The target is acylphosphatase from Candidatus Kaiserbacteria.

Target sequence: MLTELHAVISGKVQGVGYRDFVRANAEELGLKGWVKNKSDDTVEILAQGYPEKLRAFSELLQEGSVLAKVSGVATEFRTPKILYDDFSVKA

Starting nanobody, numbered sequentially along the chain: QVQLQESGGGLVQAGGSLRLSCAASGGNIIVSNMAWFRQAPGKAREFAAGINWSGSFIDYEDSVKGRFTISRDNAKNTMYLQMNSLKPEDTAVYYCAAEIRLYNSSTGRWVERNYWGKGTQVTVSS

Modelled complex:
């Protein structure tokens, strides 16, 4: 069943290559959606795919890029309302 | 095949110095950010020092600031960790980590993944 993961990543996660790390791994797993920096210094992610791929992806979100210091990963799984064609990095 | 190879570990007395090296090798690769992690006996692996691709951003764990210096030589795809004023609590296996880009010919896109070395043992005796 196609599923949507919404995640908010806390820690030292902006300016450390985290969004590119997320995009690269999402593309490798065949996930669609986006990643963006938020003004509260967190990173927000929306990813769509099958649950097995999304669970693997969520583990990668906790690891992060080599310079990132992830202190928290808040996740919610839900039914997609809008389907994405790619995985993008938003400004 | 991408490999990270650490070297320079060993046994040293407290107050001594060691210099670790980590060389990245493998096909047509682009090495981006690099970091040293360490794992003390019975503890989780933790960040020690990190450096971005240009060397313009450097970060240290608080316990090593002022004693450890990270650097890199991009011509050799090699990262270094100069460890001075070593303490027994610095005893750990030190791992090199790097973000490395590989071209995926199946998708026509560059893929960036984290790679890890096998580690080098540093033992500081009192």
């Amino acid at each position: 069943m196609l599923t949507e993961l919404h995640a908010v990543i806390s820690g030292k996660v902006q300016g450390v290559g985290y969004r590119d790390f997320v995009r690269a791994n999402a593309e490798e797993l065949g996930l669609k959606g986006w990643v963006k920096n938020k003004s509260d210094d967190t990173v927000e992610i929306l990813a769509q795919g099958y649950p097995e791929k999304l669970r693997a992806f969520s583990e990668l979100l906790q690891e992060g890029s080599v310079l990132a210091k992830v202190s928290g990963v808040a996740t919610e799984f839900r039914t997609p309302k809008i389907l994405y064609d790619d995985f993008s990095v938003k400004a | 095949q991408v490999q990270l190879q650490e070297s320079g570990g060993g046994l040293v007395q407290a107050g001594g110095s060691l210099r670790l090296s980590c060389a990245a090798s493998g096909g047509n690769i682009i090495v981006s950010n690099m970091a040293w992690f360490r794992q003390a006996p019975g503890k989780a692996r933790e960040f020690a020092a990190g450096i971005n691709w240009s060397g313009s951003f450097i970060d240290y764990e608080d316990s090593v600031k002022g004693r450890f210096t990270i650097s890199r030589d991009n011509a050799k795809n090699t990262m270094y960790l100069q460890m001075n004023s070593l303490k027994p609590e610095d005893t750990a296996v030190y791992y090199c980590a790097a973000e490395i880009r590989l071209y995926n010919s199946s998708t026509g896109r560059w893929v960036e993944r984290n790679y890890w070395g096998k580690g080098t043992q540093v033992t500081v005796s009192s």

Every structure and effect on binding here is computed by a model, not measured.

Trial 1. Binder Ile51 in CDR2 and Ala97 in CDR3 graze target loop residues Leu67 and Val66, respectively. Does Ile51Pro with Ala97Lys outperform the starting design, our first reference, in predicted binding?

Prediction: No, it underperforms, and the reference stays. Neither new residue can be placed reliably, so contacts cannot explain the loss.

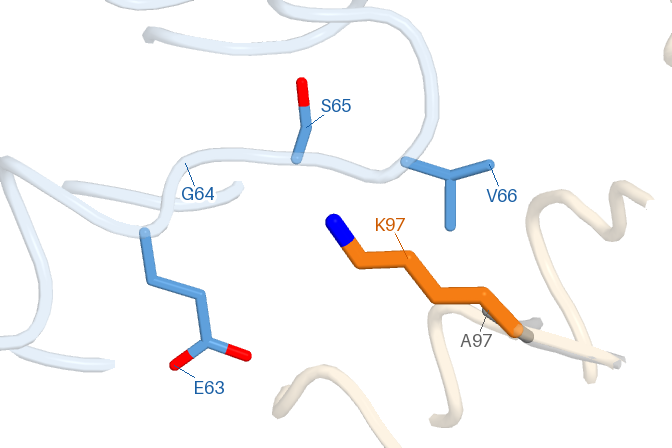
Ala97Lys near target Glu63 to Val66, with the old side chain gray, the new one orange and target residues blue. Only one of the repeated predictions is pictured each time, with dashes for its possible hydrogen bonds; the discussion ignores those that don't recur across predictions.

Trial 2. Binder Glu112 in CDR3 brushes Ala24 and Asn25 on a target helix. What is Glu112Leu likely to do to binding?

Prediction: Likely enhance it, and this variant becomes the reference. Leucine settles against target Phe21 and Ala24, a nonpolar patch that probably suits hydrocarbon better than a carboxylate.

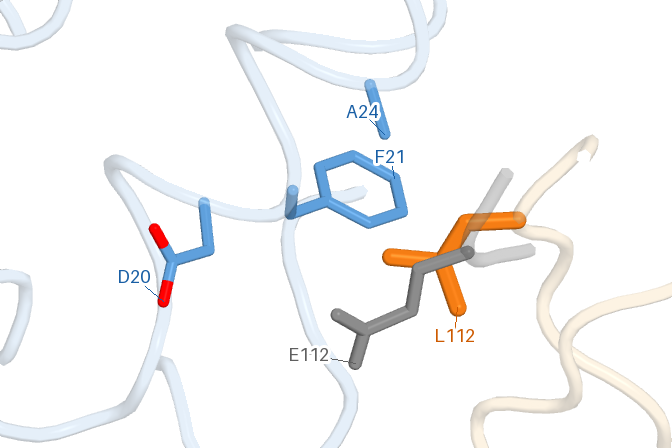
Glu112Leu beside target Asp20, Phe21 and Ala24.

Trial 3. Binder Leu112 now rests on target Phe21 and Ala24. How does Leu112Asn stack up against the reference?

Prediction: Behind it, so leucine stays. Position 112 has a backbone hydrogen bond to target Asn25, and binder Glu61 gains a salt bridge to target Lys69. Neither appears to make up for the lost nonpolar packing.

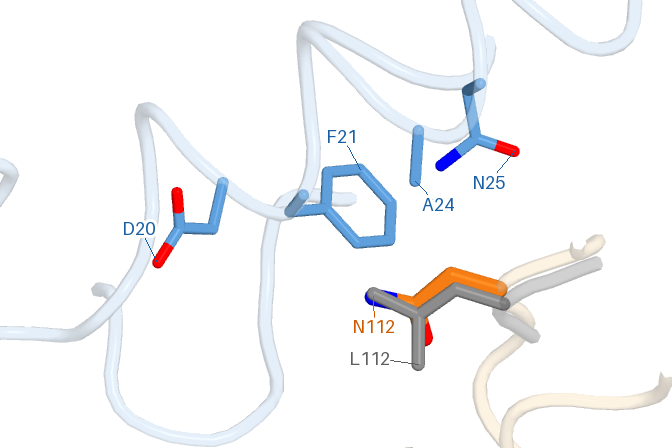
Leu112Asn beside target Phe21, Ala24 and Asn25.

Trial 4. Binder Asn33 in CDR1 lies against target Leu67, and binder Phe57 in CDR2 against target Val16 and Leu67. Does Asn33Gly with Phe57Tyr outperform the reference?

Prediction: Yes, and both mutations carry forward. Tyrosine keeps the ring's contacts, glycine only skims target Val66 and Leu67, and binder Ala35 stops packing against Val66. Glycine may give the target loop room, but the two effects cannot be separated.

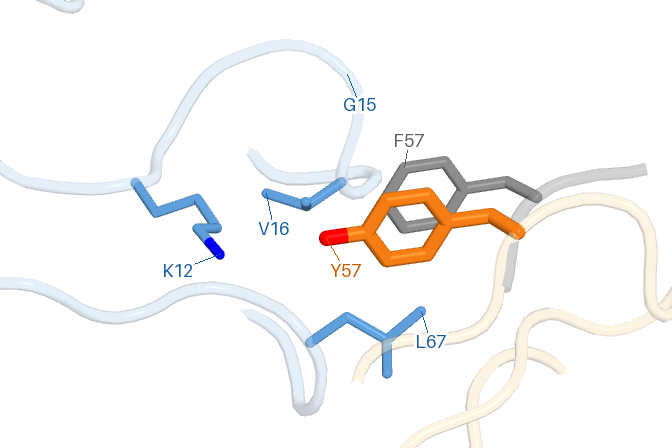
Phe57Tyr near target Lys12, Val16 and Leu67.

Trial 5. Binder Gly33 skims target Val66 and Leu67, while binder Leu112 covers target Phe21 and Ala24 and has a backbone hydrogen bond to Asn25. What is Gly33Arg with Leu112Trp likely to do to binding?

Prediction: Likely diminish it greatly, and neither is kept. Arginine reaches target Val16 and Leu67, and binder Tyr57 gains a hydrogen bond to target Lys12. Tryptophan meets target Asp20 and Ala24 but loses Phe21 and Asn25. Either side chain may be too bulky for its site.

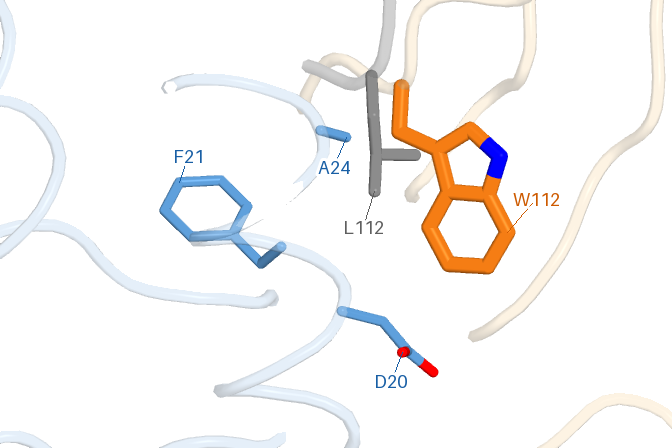
Leu112Trp beside target Asp20, Phe21 and Ala24.

Trial 6. Binder Glu99 in CDR3 leans on target loop residues Ser65 and Val66. How does Glu99Thr compare with the reference?

Prediction: Ahead of it, making this the new reference. Threonine touches target Ser65 and hydrogen-bonds to the Val66 backbone, while binder Asn114 gains contact with target Phe21. A compact, uncharged side chain plausibly fits better against this loop.

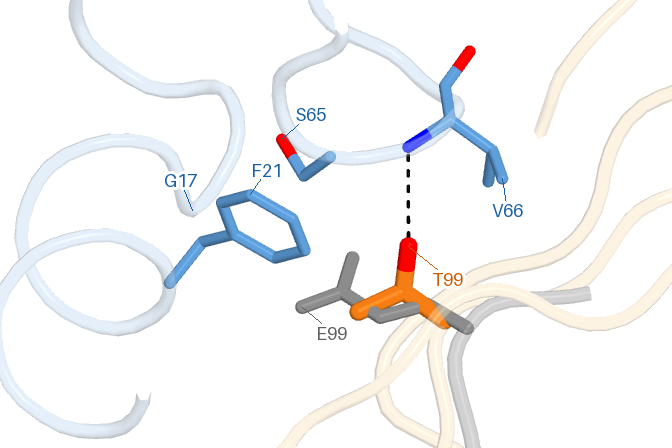
Glu99Thr near target Phe21, Ser65 and Val66.

Trial 7. Binder Ala98 in CDR3 makes only glancing contact with target Val66. Does Ala98Ile outperform the reference?

Prediction: No, it falls far short and is dropped. Isoleucine adds no packing, and binder Leu112 loses its backbone hydrogen bond to target Asn25. Bulk at the base of CDR3 may displace the rest of the loop.

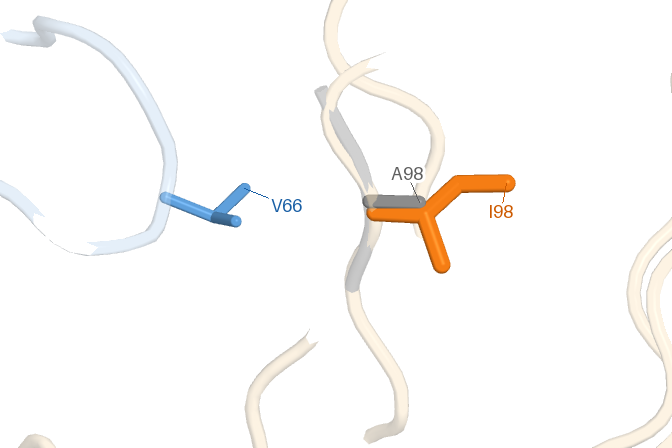
Ala98Ile near target Val66.

Trial 8. Binder Asn114 in CDR3 contacts target Phe21, Glu63 and Val66, hydrogen-bonding to Glu63 and the Gly64 backbone. What is Asn114Thr likely to do to binding?

Prediction: Likely weaken it sharply, so asparagine stays. Only a faint contact with target Val66 survives, and binder Ala97 also loses its packing there. Threonine probably lacks the reach and geometry to replace the amide's hydrogen bonds.

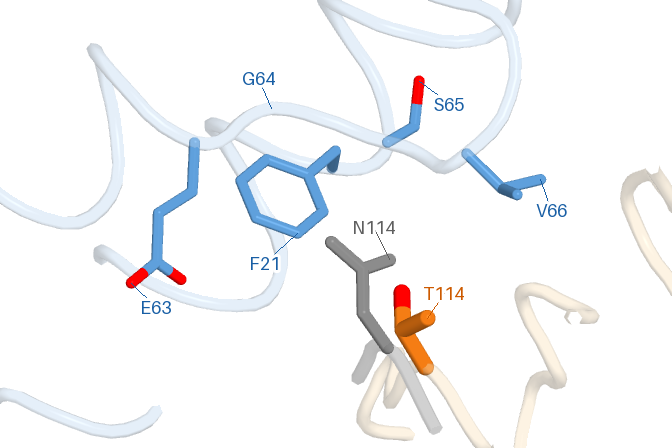
Asn114Thr among target Phe21, Glu63, Gly64 and Val66.

Trial 9. Binder Tyr57 spans target Val16 and Leu67, and binder Ala97 sits against target Val66. How does Tyr57Met with Ala97Thr stack up against the reference?

Prediction: Far behind it, and both are discarded. Methionine holds target Val16 but loses Leu67, while threonine still meets Val66. The cost could come from the missing ring, a larger polar group beside valine, or both.

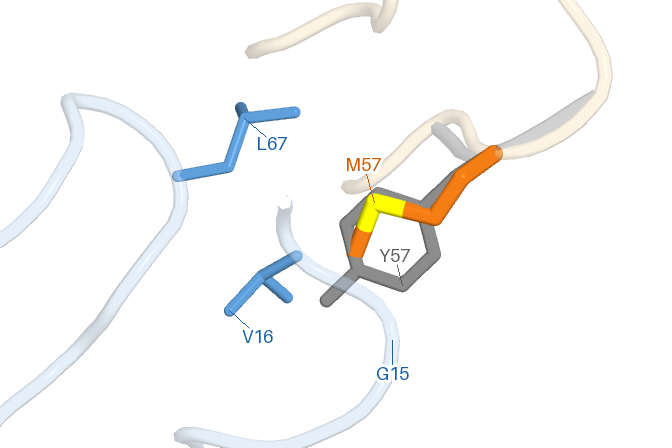
Tyr57Met near target Gly15, Val16 and Leu67.

Trial 10. Binder Ala97 touches target Val66, and binder Thr99 touches target Ser65 while hydrogen-bonding to the Val66 backbone. Does Ala97Gly with Thr99Leu outperform the reference?

Prediction: No, it is on par, and the reference stands. Leucine keeps target Ser65 without the hydrogen bond, and glycine hardly reaches Val66. Binder Phe37 and Asn114 gain contacts with that target loop, while binder Leu112 and Asn114 lose packing on the helix bearing target Phe21. Gains and losses may cancel.

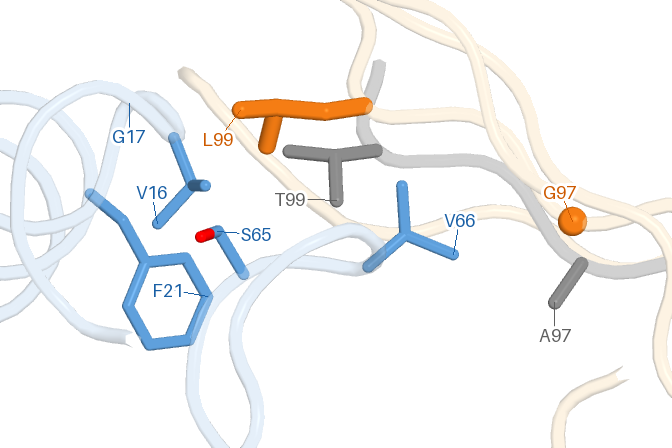
Thr99Leu and Ala97Gly near target Phe21, Ser65 and Val66.

Trial 11. Binder Gly33, lacking a side chain, scarcely meets target Val66 and Leu67. What is Gly33Ile likely to do to binding?

Prediction: Likely diminish it greatly, so glycine remains. Isoleucine presses on both residues and binder Phe47 gains target Leu67, but binder Asn114 loses target Phe21. Filling this space may push the partners out of their better alignment, despite the added contact.

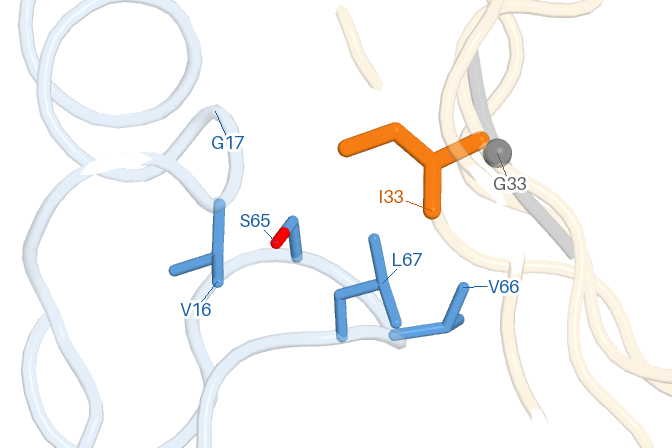
Gly33Ile near target Val16, Val66 and Leu67.

Trial 12. Binder Leu112 lies on target Asp20, Phe21 and Ala24, with a backbone hydrogen bond to Asn25. Its CDR3 neighbor Arg113 forms a salt bridge with target Glu28. How does Leu112Phe with Arg113Leu compare with the reference?

Prediction: Far behind it, and neither carries forward. Phenylalanine preserves leucine's contacts, but position 113 loses its hold and binder Asn114 leaves target Phe21. The broken salt bridge is a likely cause, though this pair does not isolate it.

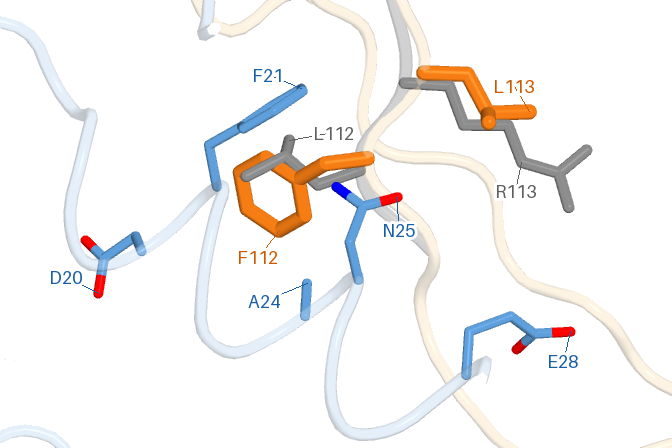
Leu112Phe and Arg113Leu beside target Phe21, Ala24 and Glu28.

Trial 13. Binder Arg113 pairs with Glu28 on the target helix. Does Arg113Tyr outperform the reference?

Prediction: No, it underperforms by a wide margin, so arginine stays. Tyrosine finds no lasting partner, and binder Asn114 loses target Phe21. A new salt bridge from binder Arg101 to target Asp20 does not compensate, suggesting that positive charge matters particularly opposite Glu28.

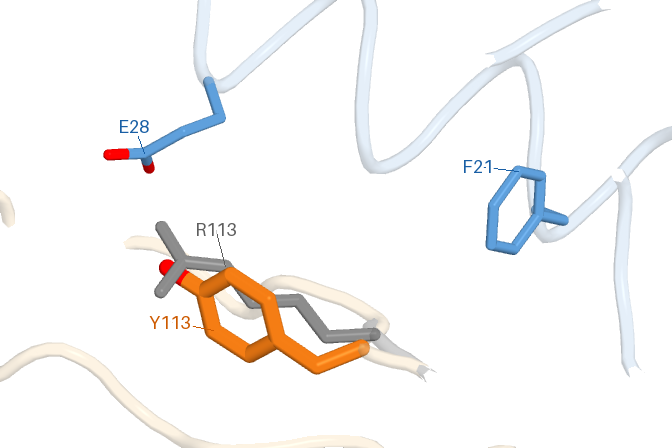
Arg113Tyr near target Phe21 and Glu28.

Trial 14. Binder Thr99 rests on target Ser65 and hydrogen-bonds to the Val66 backbone. What is Thr99Gln likely to do to binding?

Prediction: Likely reduce it substantially, and threonine is retained. Glutamine touches both residues without the hydrogen bond, and binder Asn114 loses target Phe21. Like the earlier glutamate, it may be too long a polar group for this spot.

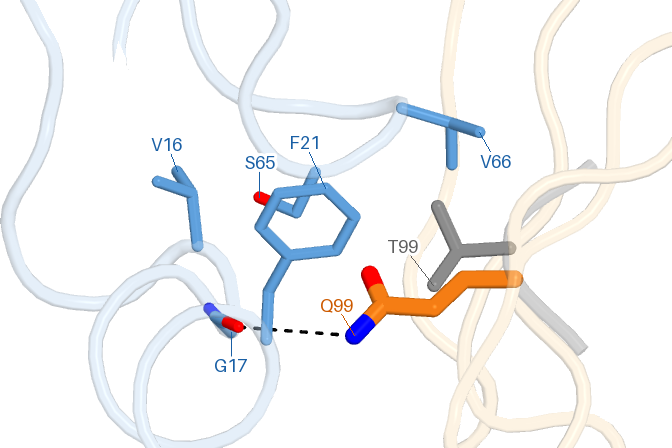
Thr99Gln near target Phe21, Ser65 and Val66.

Trial 15. Binder Asn28 in CDR1 has no consistent target contact, while binder Arg101 in CDR3 sits near target Arg23. How does Asn28Ile with Arg101Tyr stack up against the reference?

Prediction: Ahead of it, and both join the reference. Isoleucine remains unengaged, and tyrosine lightly brushes target Asp20 and Arg23. Relief of repulsion between the arginines is a plausible reason, although neither mutation is tested alone.

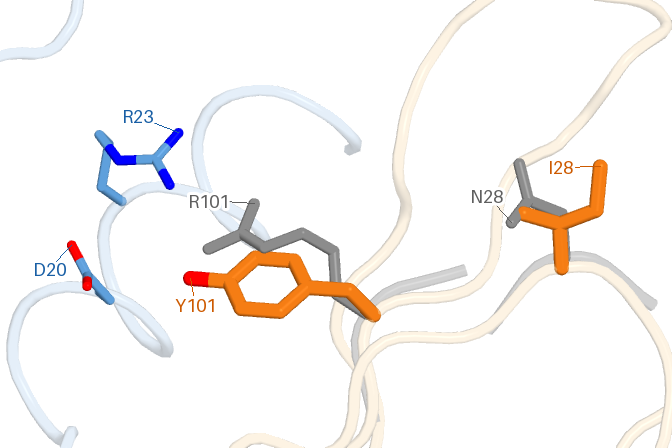
Arg101Tyr and Asn28Ile, with target Asp20 and Arg23.

Trial 16. Binder Gly33 grazes target Val66 and Leu67, and binder Tyr57 covers target Val16 and Leu67. Does Gly33Asp with Tyr57Phe outperform the reference?

Prediction: No, it underperforms and is set aside. Phenylalanine keeps the ring's contacts and aspartate meets target Leu67. Packing shifts elsewhere, with binder Ala35 replacing Ala97 against target Val66, and binder Thr99 trading target Ser65 for Phe21. Charge beside leucine may be costly, as may the missing hydroxyl.

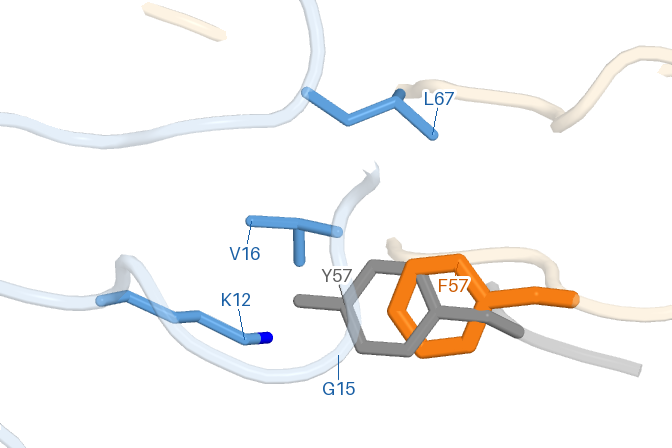
Tyr57Phe near target Lys12, Val16 and Leu67.

Trial 17. Binder Ile28 has no regular target partner, while binder Thr99 engages target Ser65 and the Val66 backbone. What is Ile28Arg with Thr99Asp likely to do to binding?

Prediction: Likely diminish it, so the reference holds. Arginine finds no partner, and aspartate keeps the hydrogen bond, but binder Ala97, Leu112 and Asn114 each lose some packing. Negative charge may be unwelcome at 99, though an effect from position 28 cannot be excluded.

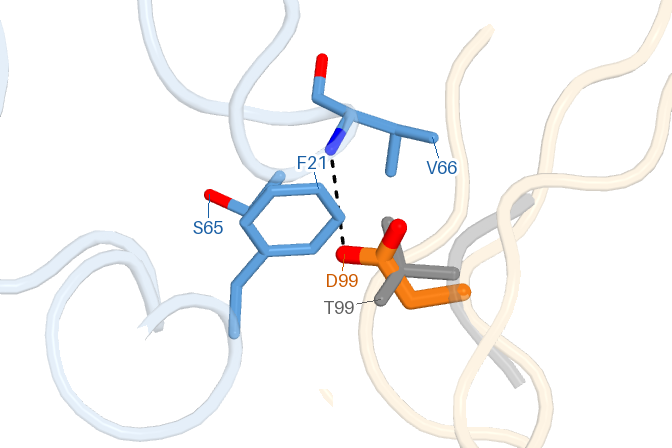
Thr99Asp near target Phe21, Ser65 and Val66.

Trial 18. Binder Leu102 and Tyr103 in CDR3 make no sustained contact with the target. How does Leu102Val with Tyr103Trp compare with the reference?

Prediction: Roughly level, and the reference is unchanged. Neither replacement engages the target, which probably explains the indifference.

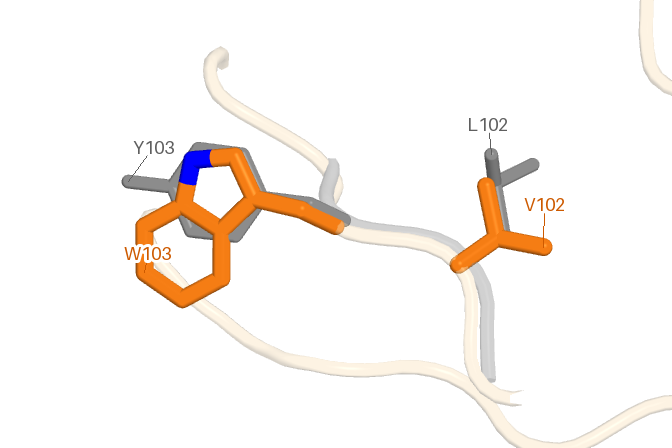
Leu102Val and Tyr103Trp, with no target residue close enough to draw.

The best design overall comes from trial 15 and carries Asn28Ile, Asn33Gly, Phe57Tyr, Glu99Thr, Arg101Tyr and Glu112Leu. It is predicted to bind far better than the start, with a confidently modelled interface.

Final sequence: QVQLQESGGGLVQAGGSLRLSCAASGGIIIVSGMAWFRQAPGKAREFAAGINWSGSYIDYEDSVKGRFTISRDNAKNTMYLQMNSLKPEDTAVYYCAATIYLYNSSTGRWVLRNYWGKGTQVTVSS

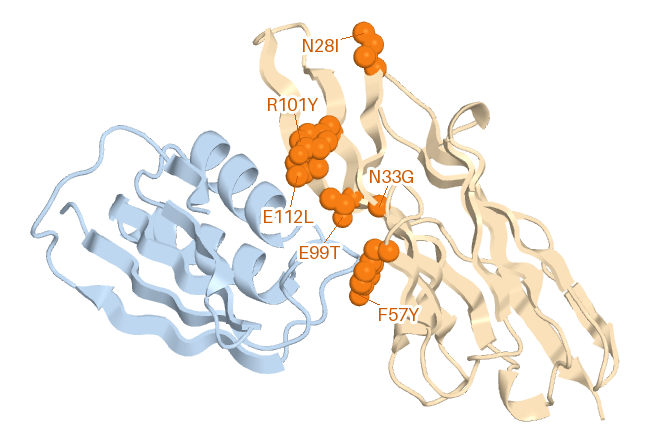
The final complex, with the target pale blue, the binder pale orange and side chains that differ from the start as orange spheres.

The predictions favor a binder that fits closely around the target's Gly64 to Leu67 loop without crowding it. On the binder, that means asparagine at 114 for hydrogen bonds, compact, neutral threonine at 99, glycine at 33, and small residues at 97 and 98. An aromatic ring at binder position 57 covers target Val16 and Leu67. Binder Phe47 rests on target Lys69, and binder Asp59 pairs with target Lys12 and Lys69, though neither binder position is varied.

Along the target helix, the predictions favor nonpolar leucine at binder position 112, over target Phe21 and Ala24, and perhaps a neutral residue at 101, near target Arg23. They also favor keeping binder Arg113, although its salt bridge to target Glu28 is not among the final model's main contacts. They argue against bulk at binder positions 33 and 98, long polar side chains at 99, polar ones at 112, and giving up the amide at 114.